Shaping a nanobody against a bacterial plasmid stabilization protein

The target is a bacterial plasmid stabilization protein.

Target sequence: MYKILIKKSAEKDIDGINEPYLSAIINDIESLKENPRNINVKKLVNKSNEYRLRVGDYRVLFFIEEEEKVIKISRVIHRKDAYK

Starting nanobody, numbered sequentially along its chain: QVQLQESGGGLVQPGGSLRLSCAASGLVPSILALSWYRQAPGKERELVATTRASGSGAQYADSVKGRFTISRDNAKNTVSLQMNSLKPEDTAVYYCNLLDIPGNVLQRYWGQGTQVTVSS

A model of the two together, with the target as the first chain:
Amino acid sequence: MYKILIKKSAEKDIDGINEPYLSAIINDIESLKENPRNINVKKLVNKSNEYRLRVGDYRVLFFIEEEEKVIKISRVIHRKDAYK
Amino acid sequence: QVQLQESGGGLVQPGGSLRLSCAASGLVPSILALSWYRQAPGKERELVATTRASGSGAQYADSVKGRFTISRDNAKNTVSLQMNSLKPEDTAVYYCNLLDIPGNVLQRYWGQGTQVTVSS
């Protein structure tokens, strides 16, 4: 199983997210422990180690450190803010 | 190590009230959320009520809005669920849940549960 680390940037993003969205996001992040490449995950184009998890209108950006079995959550952003 | 202990469950008649409490033992420095879940026989566990450490207010499942109130007592390190106007459909095992980020590592803790039975 993978360990989930929440980077400071993602902690700040999470502070701004209300329920019921936060609970849904955290549940789907936890599912990455067992399967970091499930149907809601896409690898980012032109990136070797970056992924995006879709949770409704939110996107969870993360990196996978395979050797250490660590998933680092870097951002949790609304799809409308994805181009900023 | 964090441990959660629920109390306050029991048997009550429809229309009655119960107050659940959840005490956290151990150090809990980075609480993200404290929540109550419930699980009825043959059903999946569902979120009932949650409160944020950031103070963004309480959120409730639609089925309990107006009847249940979650509250947190930081001095006692407890979270409570006041349940009024209870219905047979509220019968379930109620679980306390803590979501925490100790050392940037996401951790979820569960209590053992307390039974609530609403029956005439």

Every structure and binding effect described here is predicted by computation, not measured.

Q: What does changing the nanobody's S to T at position 56, in CDR2, do?

A: Predicted binding stays about the same. Neither serine nor threonine keeps up a contact with the target, so the extra methyl group seems to have nothing to act on. The starting nanobody remains the best design so far.

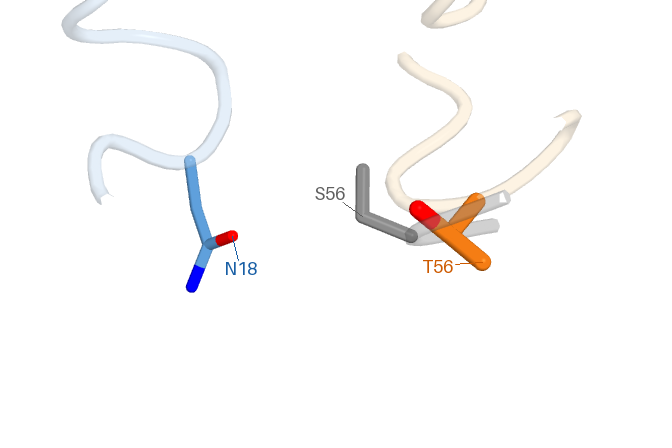
S to T at position 56 near target N18, with the old side chain in gray, the new one in orange and the target in blue. Throughout, dashed lines are the polar contacts of just the one model drawn; a bond that most other predictions lack is treated as absent in the text.

Q: How about R to L at position 108, in CDR3?

A: This too leaves predicted binding essentially unchanged, and it is not kept. Arginine forms a salt bridge with target E30, whereas leucine rests against target I26 and E30. Elsewhere, nanobody Y37 and L47 gain contacts while L32 loses one. New packing may offset the lost charge pair.

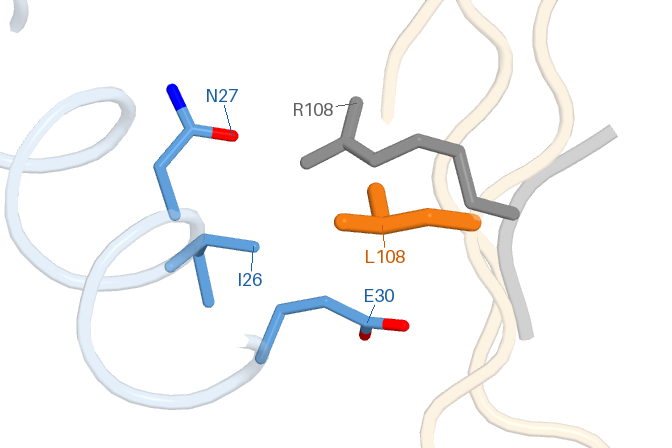
R to L at position 108, with target I26, N27 and E30.

Q: What follows from L to N at position 106, in CDR3?

A: The mutation is predicted to diminish binding. Leucine lies against I4 and I6 on a target strand, and its backbone hydrogen-bonds to that of I4. The asparagine mutant cannot be placed reliably, so its contacts are unknown. A polar amide probably suits this greasy surface poorly, and L106 stays.

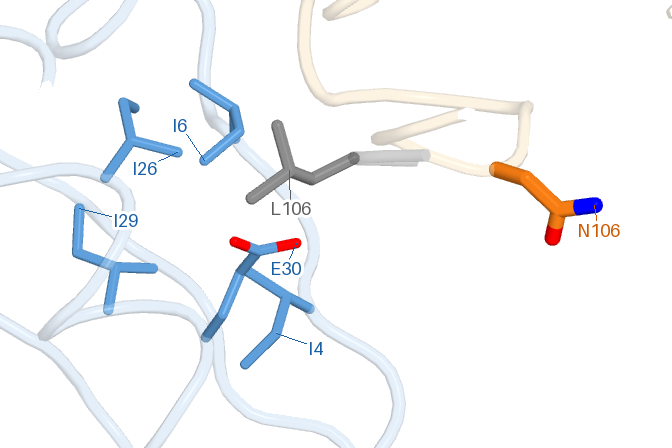
L to N at position 106, overlaid on the earlier pose, with target I4, I6 and I26.

Q: And R to L at position 52, in CDR2?

A: The prediction is diminished binding. Arginine hydrogen-bonds to the backbone of target I14 and I17 and leans on target L22. Leucine preserves only the L22 contact, since its side chain cannot donate hydrogen bonds. That loss is the likely cost, and R52 is retained.

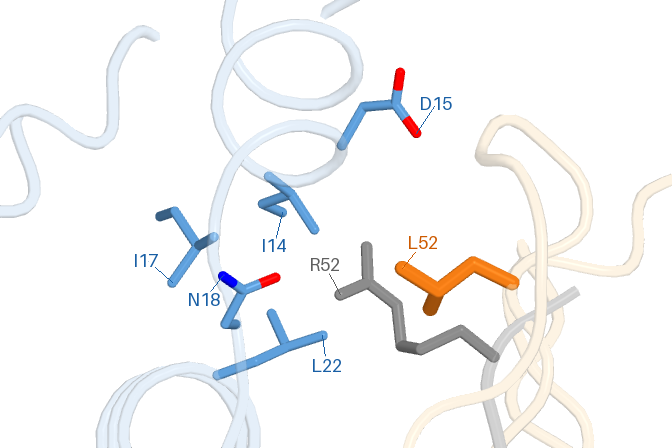
R to L at position 52, with target I14, I17 and L22.

Q: What comes of S to K at position 54, in CDR2?

A: Lysine is predicted to boost binding. Serine has no lasting contact, but the longer, positive side chain reaches target D15 and forms a salt bridge, which plausibly explains the gain. The K54 mutant becomes the best design so far.

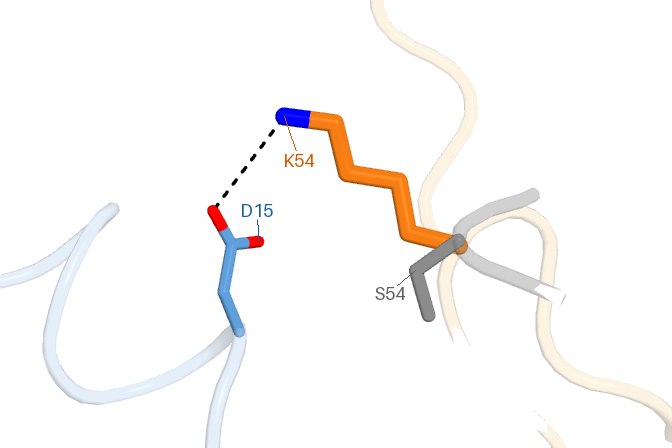
S to K at position 54, with target D15.

Q: What happens with A to I at position 33, G to S at position 57 and N to G at position 104, one in each CDR?

A: Together they are predicted to boost binding. Positions 33 and 57 previously made no steady contact. Now I33 meets hydrophobic L22 and I26 on a target helix, while S57 lies against target N18 and E19 and hydrogen-bonds to the E19 backbone. G104 keeps asparagine's backbone bond to target I6, though some CDR3 packing along that strand is lost. No mutation can be credited alone, and all three are carried forward.

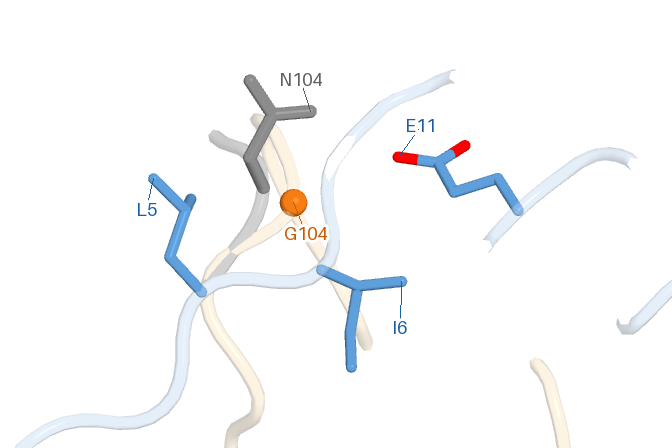
N to G at position 104, with target L5, I6 and E11.

Q: How does the design respond to R to G at position 52 with S to D at position 56, both in CDR2?

A: The pair is predicted to diminish binding and is dropped. In the best design so far, R52 bonds to the backbone of target I14, D15 and I17 and forms a salt bridge with D15. Glycine merely grazes target E19, and D56 only brushes target N18. Losing arginine's network is the likelier cause, although the two effects are not separated.

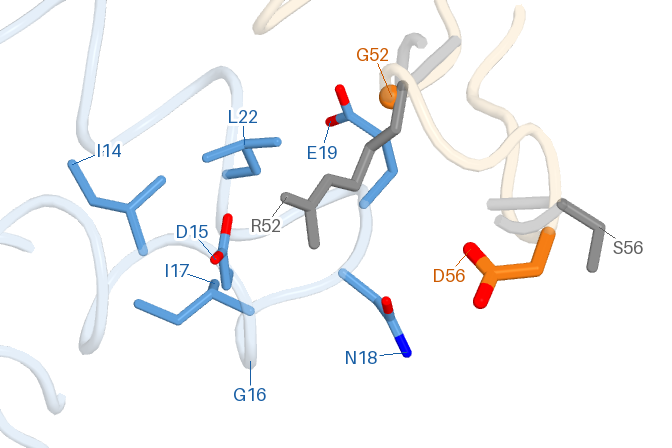
R to G at position 52 and S to D at position 56, with target I14 through E19 and L22.

Q: What about L to F at position 32, T to R at position 50 and G to Y at position 103, spread over the three CDRs?

A: This mutant is predicted to diminish binding sharply. F32 touches target I14 as leucine does, and Y103, like glycine, hardly meets target L5. R50 replaces threonine's packing against target E19 with a salt bridge and adds a hydrogen bond to target S23. However, nanobody S57 loses its bond to the E19 backbone, and Q59 leaves target P20. The bulkier residues may unsettle the fit around this target loop. None is kept.

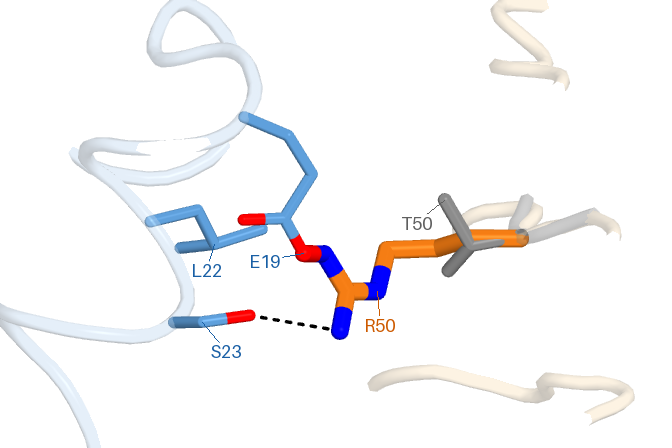
T to R at position 50, with the old nanobody overlaid on the new pose, beside target E19, L22 and S23.

Q: Suppose CDR2 takes R to S at position 52, while CDR3 takes G to S at position 103 and R to T at position 108?

A: That is predicted to diminish binding greatly, so the set is discarded. S52 hydrogen-bonds to target E19 instead of the backbone around target I14. T108 trades the salt bridge for hydrogen bonds to target E30 and K33, and S103 makes no lasting contact. Nanobody L32 and S57 also lose contacts. The short polar side chains apparently cannot make up for what is lost.

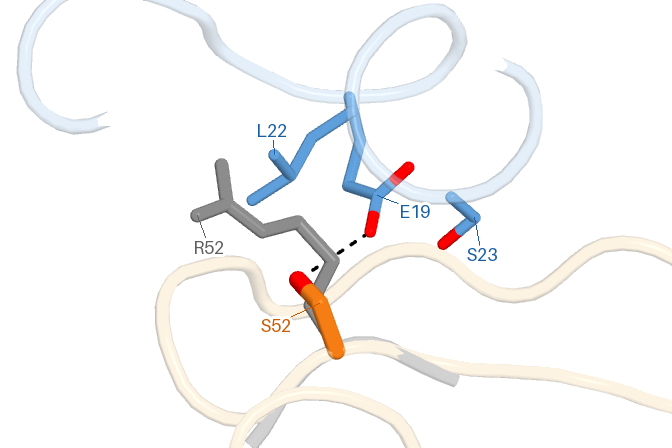
R to S at position 52, with the old nanobody overlaid on the new pose, beside target E19, L22 and S23.

Q: What results from R to G at position 52 and K to P at position 54 in CDR2, plus G to R at position 103 in CDR3?

A: Diminished binding is predicted, and these are not adopted. None of the new residues holds on to the target. R52's network disappears, as does K54's touch on target D15, which is only light in this model. Nanobody L32 and S57 lose contacts too, suggesting a looser hold on the target's stretch from I14 to E19.

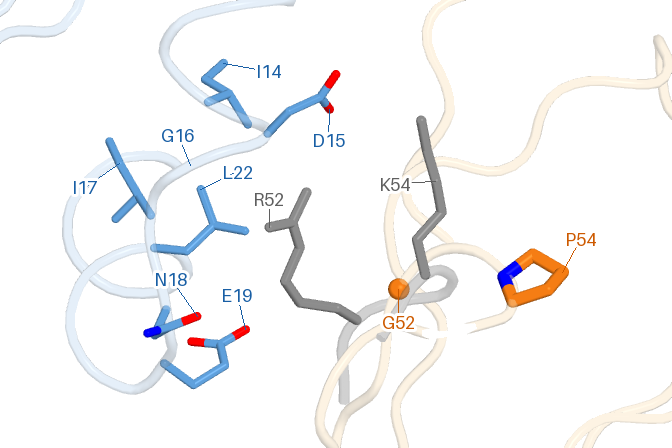
R to G at position 52 and K to P at position 54, with target I14 through E19 and L22.

Q: How do L to A at position 106 and R to K at position 108, both in CDR3, fare?

A: They are predicted to diminish binding severely and are left behind. Beforehand, L106 sits against target I4 and E30, and R108 pairs with E30. The mutant yields no trustworthy placement. Since lysine keeps the charge, and leucine was tolerated at 108 earlier, shrinking L106 is the stronger suspect.

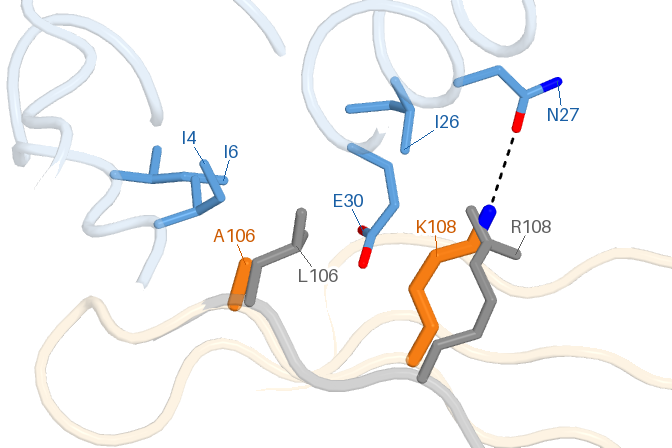
L to A at position 106 and R to K at position 108, with target I4, I6, I26 and E30.

Q: What is the effect of I to K at position 33, in CDR1, with G to V at position 103, in CDR3?

A: The combination is predicted to diminish binding by a wide margin. Isoleucine covers target L22 and I26, whereas lysine leaves I26 and bonds to the backbone of target D15 and I17. The nanobody shifts, and its R52 loses target I14, I17 and L22. Lysine may be competing for arginine's site. V103, like glycine, only skims target L5. Neither mutation is kept.

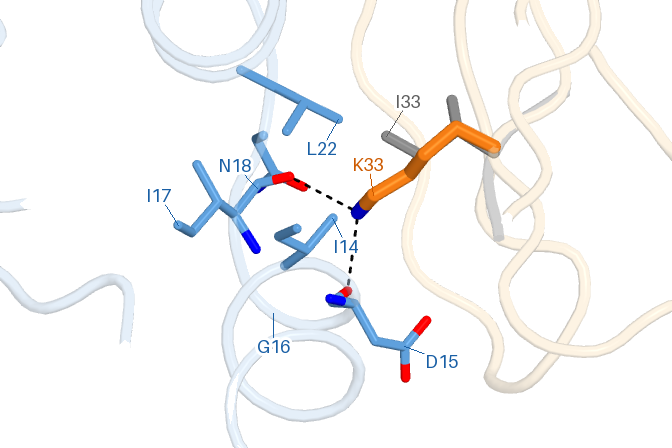
I to K at position 33, with the old nanobody overlaid on the new pose, beside target I14, D15, I17 and L22.

Q: And L to F at position 32, in CDR1, with G to S at position 104, in CDR3?

A: These are predicted to diminish binding, so both are set aside. F32 preserves the contact with target I14, and S104 preserves the backbone bond to target I6. CDR3 gains packing along the strand, but nanobody S57 and Q59 lose their hold on target N18 to P20. The same bond from S57 and contact from Q59 vanished in the earlier F32 mutant, hinting that the ring disturbs the fit, though it is never tested alone.

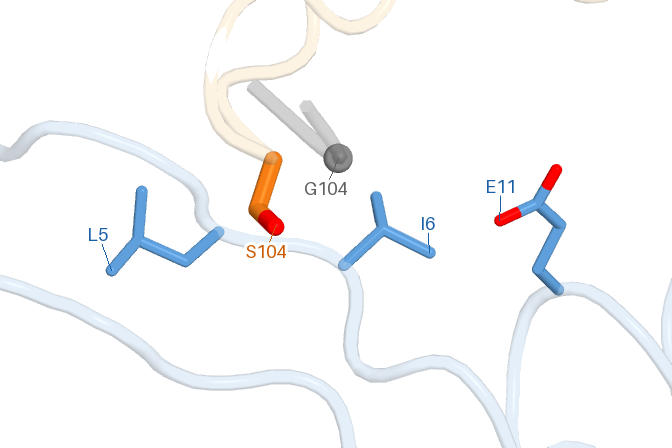
G to S at position 104, with target L5, I6 and E11.

Q: What do R to H at position 52, in CDR2, and G to W at position 104, in CDR3, bring?

A: They are predicted to diminish binding steeply and go no further. The shorter histidine still touches target L22 and bonds to the backbone of target I14, but loses D15 and I17. W104 retains the backbone bond to target I6 and adds contact with target K8, while nanobody K54 pairs with target E11. These additions seem unable to offset arginine's loss, and tryptophan's bulk may carry its own cost.

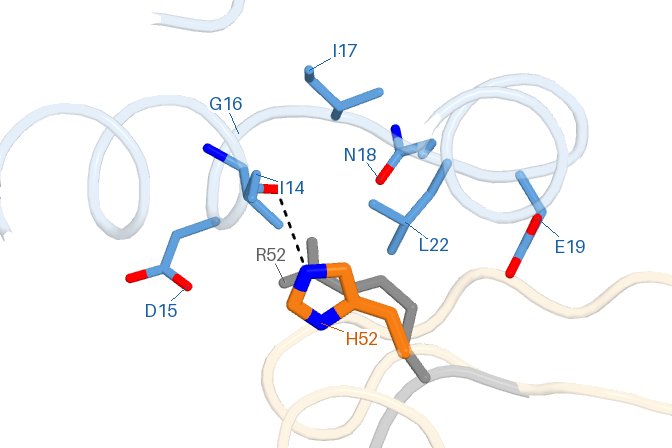
R to H at position 52, with target I14, D15, I17 and L22.

Q: What happens with S to H at position 30, in CDR1, and L to V at position 99, in CDR3?

A: This mutant is predicted to boost binding strongly and becomes the best design so far. H30 rests against target E11, where serine had no steady contact. V99 largely withdraws from target I26, which nanobody L106 now meets. Nanobody T50 gains a hydrogen bond to target E19, and R52 settles against E19 while giving up its bond to the D15 backbone. The smaller valine may let the surfaces fit more closely, but the credit cannot be divided.

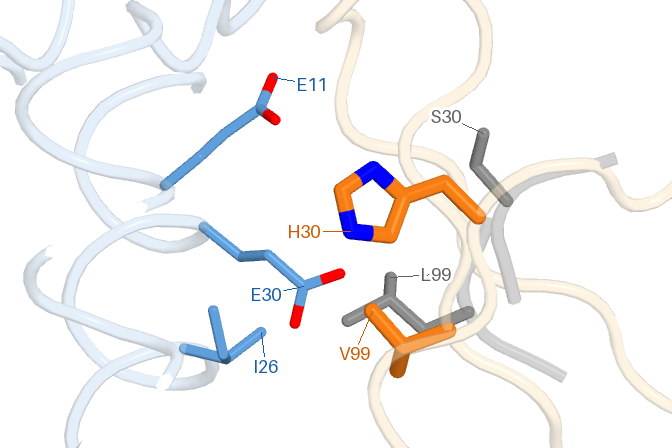
L to V at position 99 and S to H at position 30, with target E11, I26 and E30.

Q: How about R to G at position 52 and A to V at position 53 in CDR2, with D to Q at position 100 in CDR3?

A: The trio is predicted to diminish binding and is not kept. Positions 53 and 100 have no regular target contact before or after. G52 loses the bonds to the backbone of target I14 and I17 and only grazes target E19 and L22, making it the probable cause.

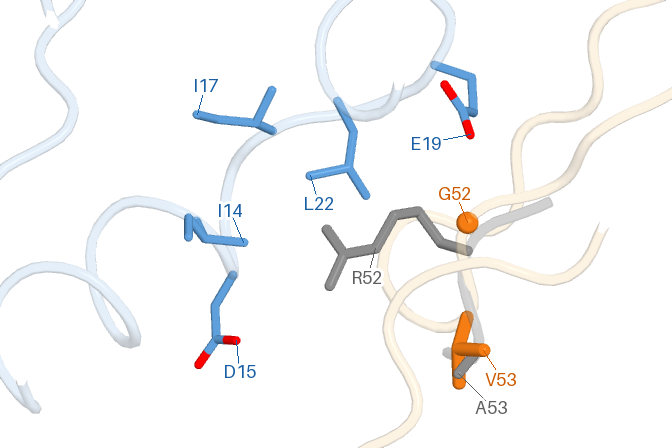
R to G at position 52 and A to V at position 53, with target I14, I17, E19 and L22.

Q: What if R to G at position 52 and D to Q at position 100 come with L to I at position 32, in CDR1?

A: Again the prediction is diminished binding, and the best design so far stands. I32 keeps target I14 and also reaches target I26, while Q100 stays out of contact. The added packing does not appear to replace the hydrogen bonds missing at G52.

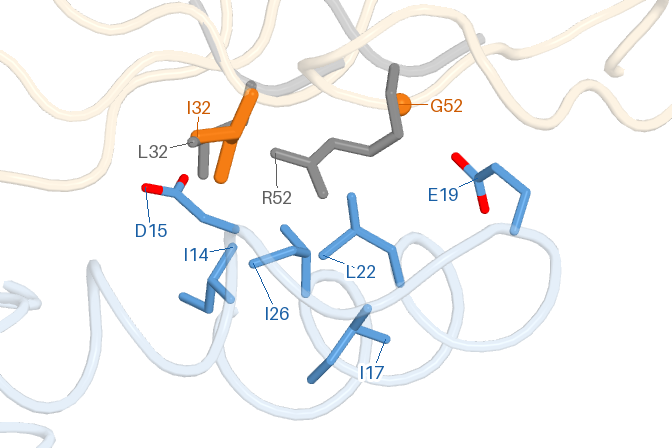
R to G at position 52 and L to I at position 32, with target I14, I17, L22 and I26.

Q: What does R to G at position 52 do on its own?

A: Alone, it is predicted to diminish binding. The bonds to the backbone of target I14 and I17 disappear, and contact with target E19 and L22 fades, although nanobody H30 gains a hydrogen bond to target E11. Removing this arginine is thus costly in itself, which could account for the previous two results. R52 stays.

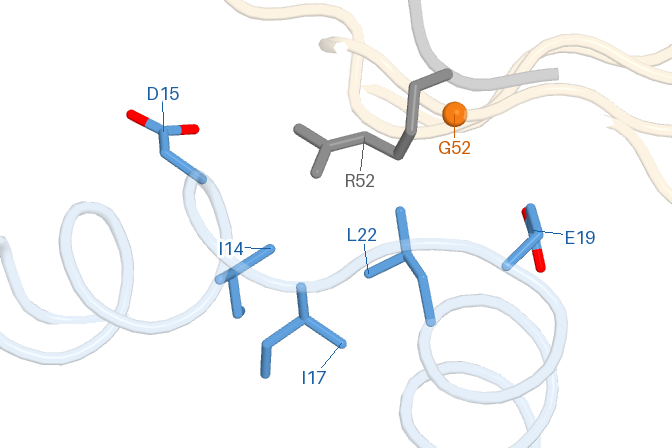
R to G at position 52, with target I14, I17, E19 and L22.

Q: What comes of I to R at position 101, in CDR3?

A: Arginine here is predicted to diminish binding, so I101 is retained. Both side chains lie against target E11, and arginine adds a salt bridge. Nanobody L32 gains packing, while R52 trades its contact with target E19 for a bond to the D15 backbone. The contacts do not clearly explain the decline.

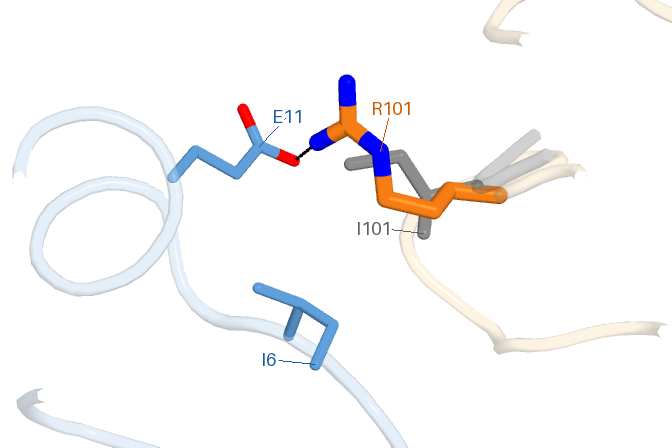
I to R at position 101, with target I6 and E11.

The best design overall carries H30, I33, K54, S57, V99 and G104. Its interface is modelled with confidence, and it is predicted to bind far better than the starting nanobody.

Final sequence: QVQLQESGGGLVQPGGSLRLSCAASGLVPHILILSWYRQAPGKERELVATTRAKGSSAQYADSVKGRFTISRDNAKNTVSLQMNSLKPEDTAVYYCNLVDIPGGVLQRYWGQGTQVTVSS

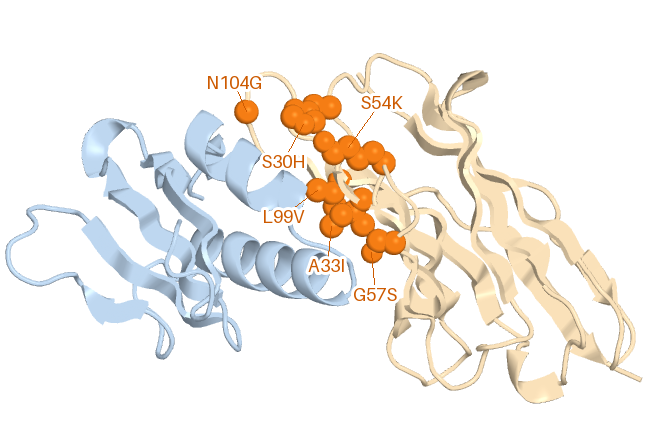
The final complex, with the target in pale blue, the nanobody in pale orange and the side chains that differ from the start as orange spheres.

Along the target's strand, the predictions favor backbone pairing from nanobody positions 104 and 106 to target I6 and I4, with a sizeable hydrophobic side chain, leucine, at 106. On the target's helices, they favor aliphatic residues at nanobody positions 32 and 33, covering target I14 and L22. H30 and I101 meet target E11, with H30 favored together with the smaller V99.

In CDR2, the predictions favor arginine at 52, long enough to lie across target L22 and donate hydrogen bonds to the backbone of I14 and I17. They also favor lysine at 54 facing target D15, and the small polar T50 and S57 beside target E19. R108 pairs with target E30, but leucine did about as well there in the starting design.

The predictions argue against replacing R52 or making position 106 small or polar. Lysine at 33, phenylalanine at 32, arginine at 50 and tryptophan at 104 deserve caution, though each was tried only alongside other mutations. A new salt bridge is not reason enough for a mutation, since one accompanies a predicted gain at position 54 and a predicted loss at position 101.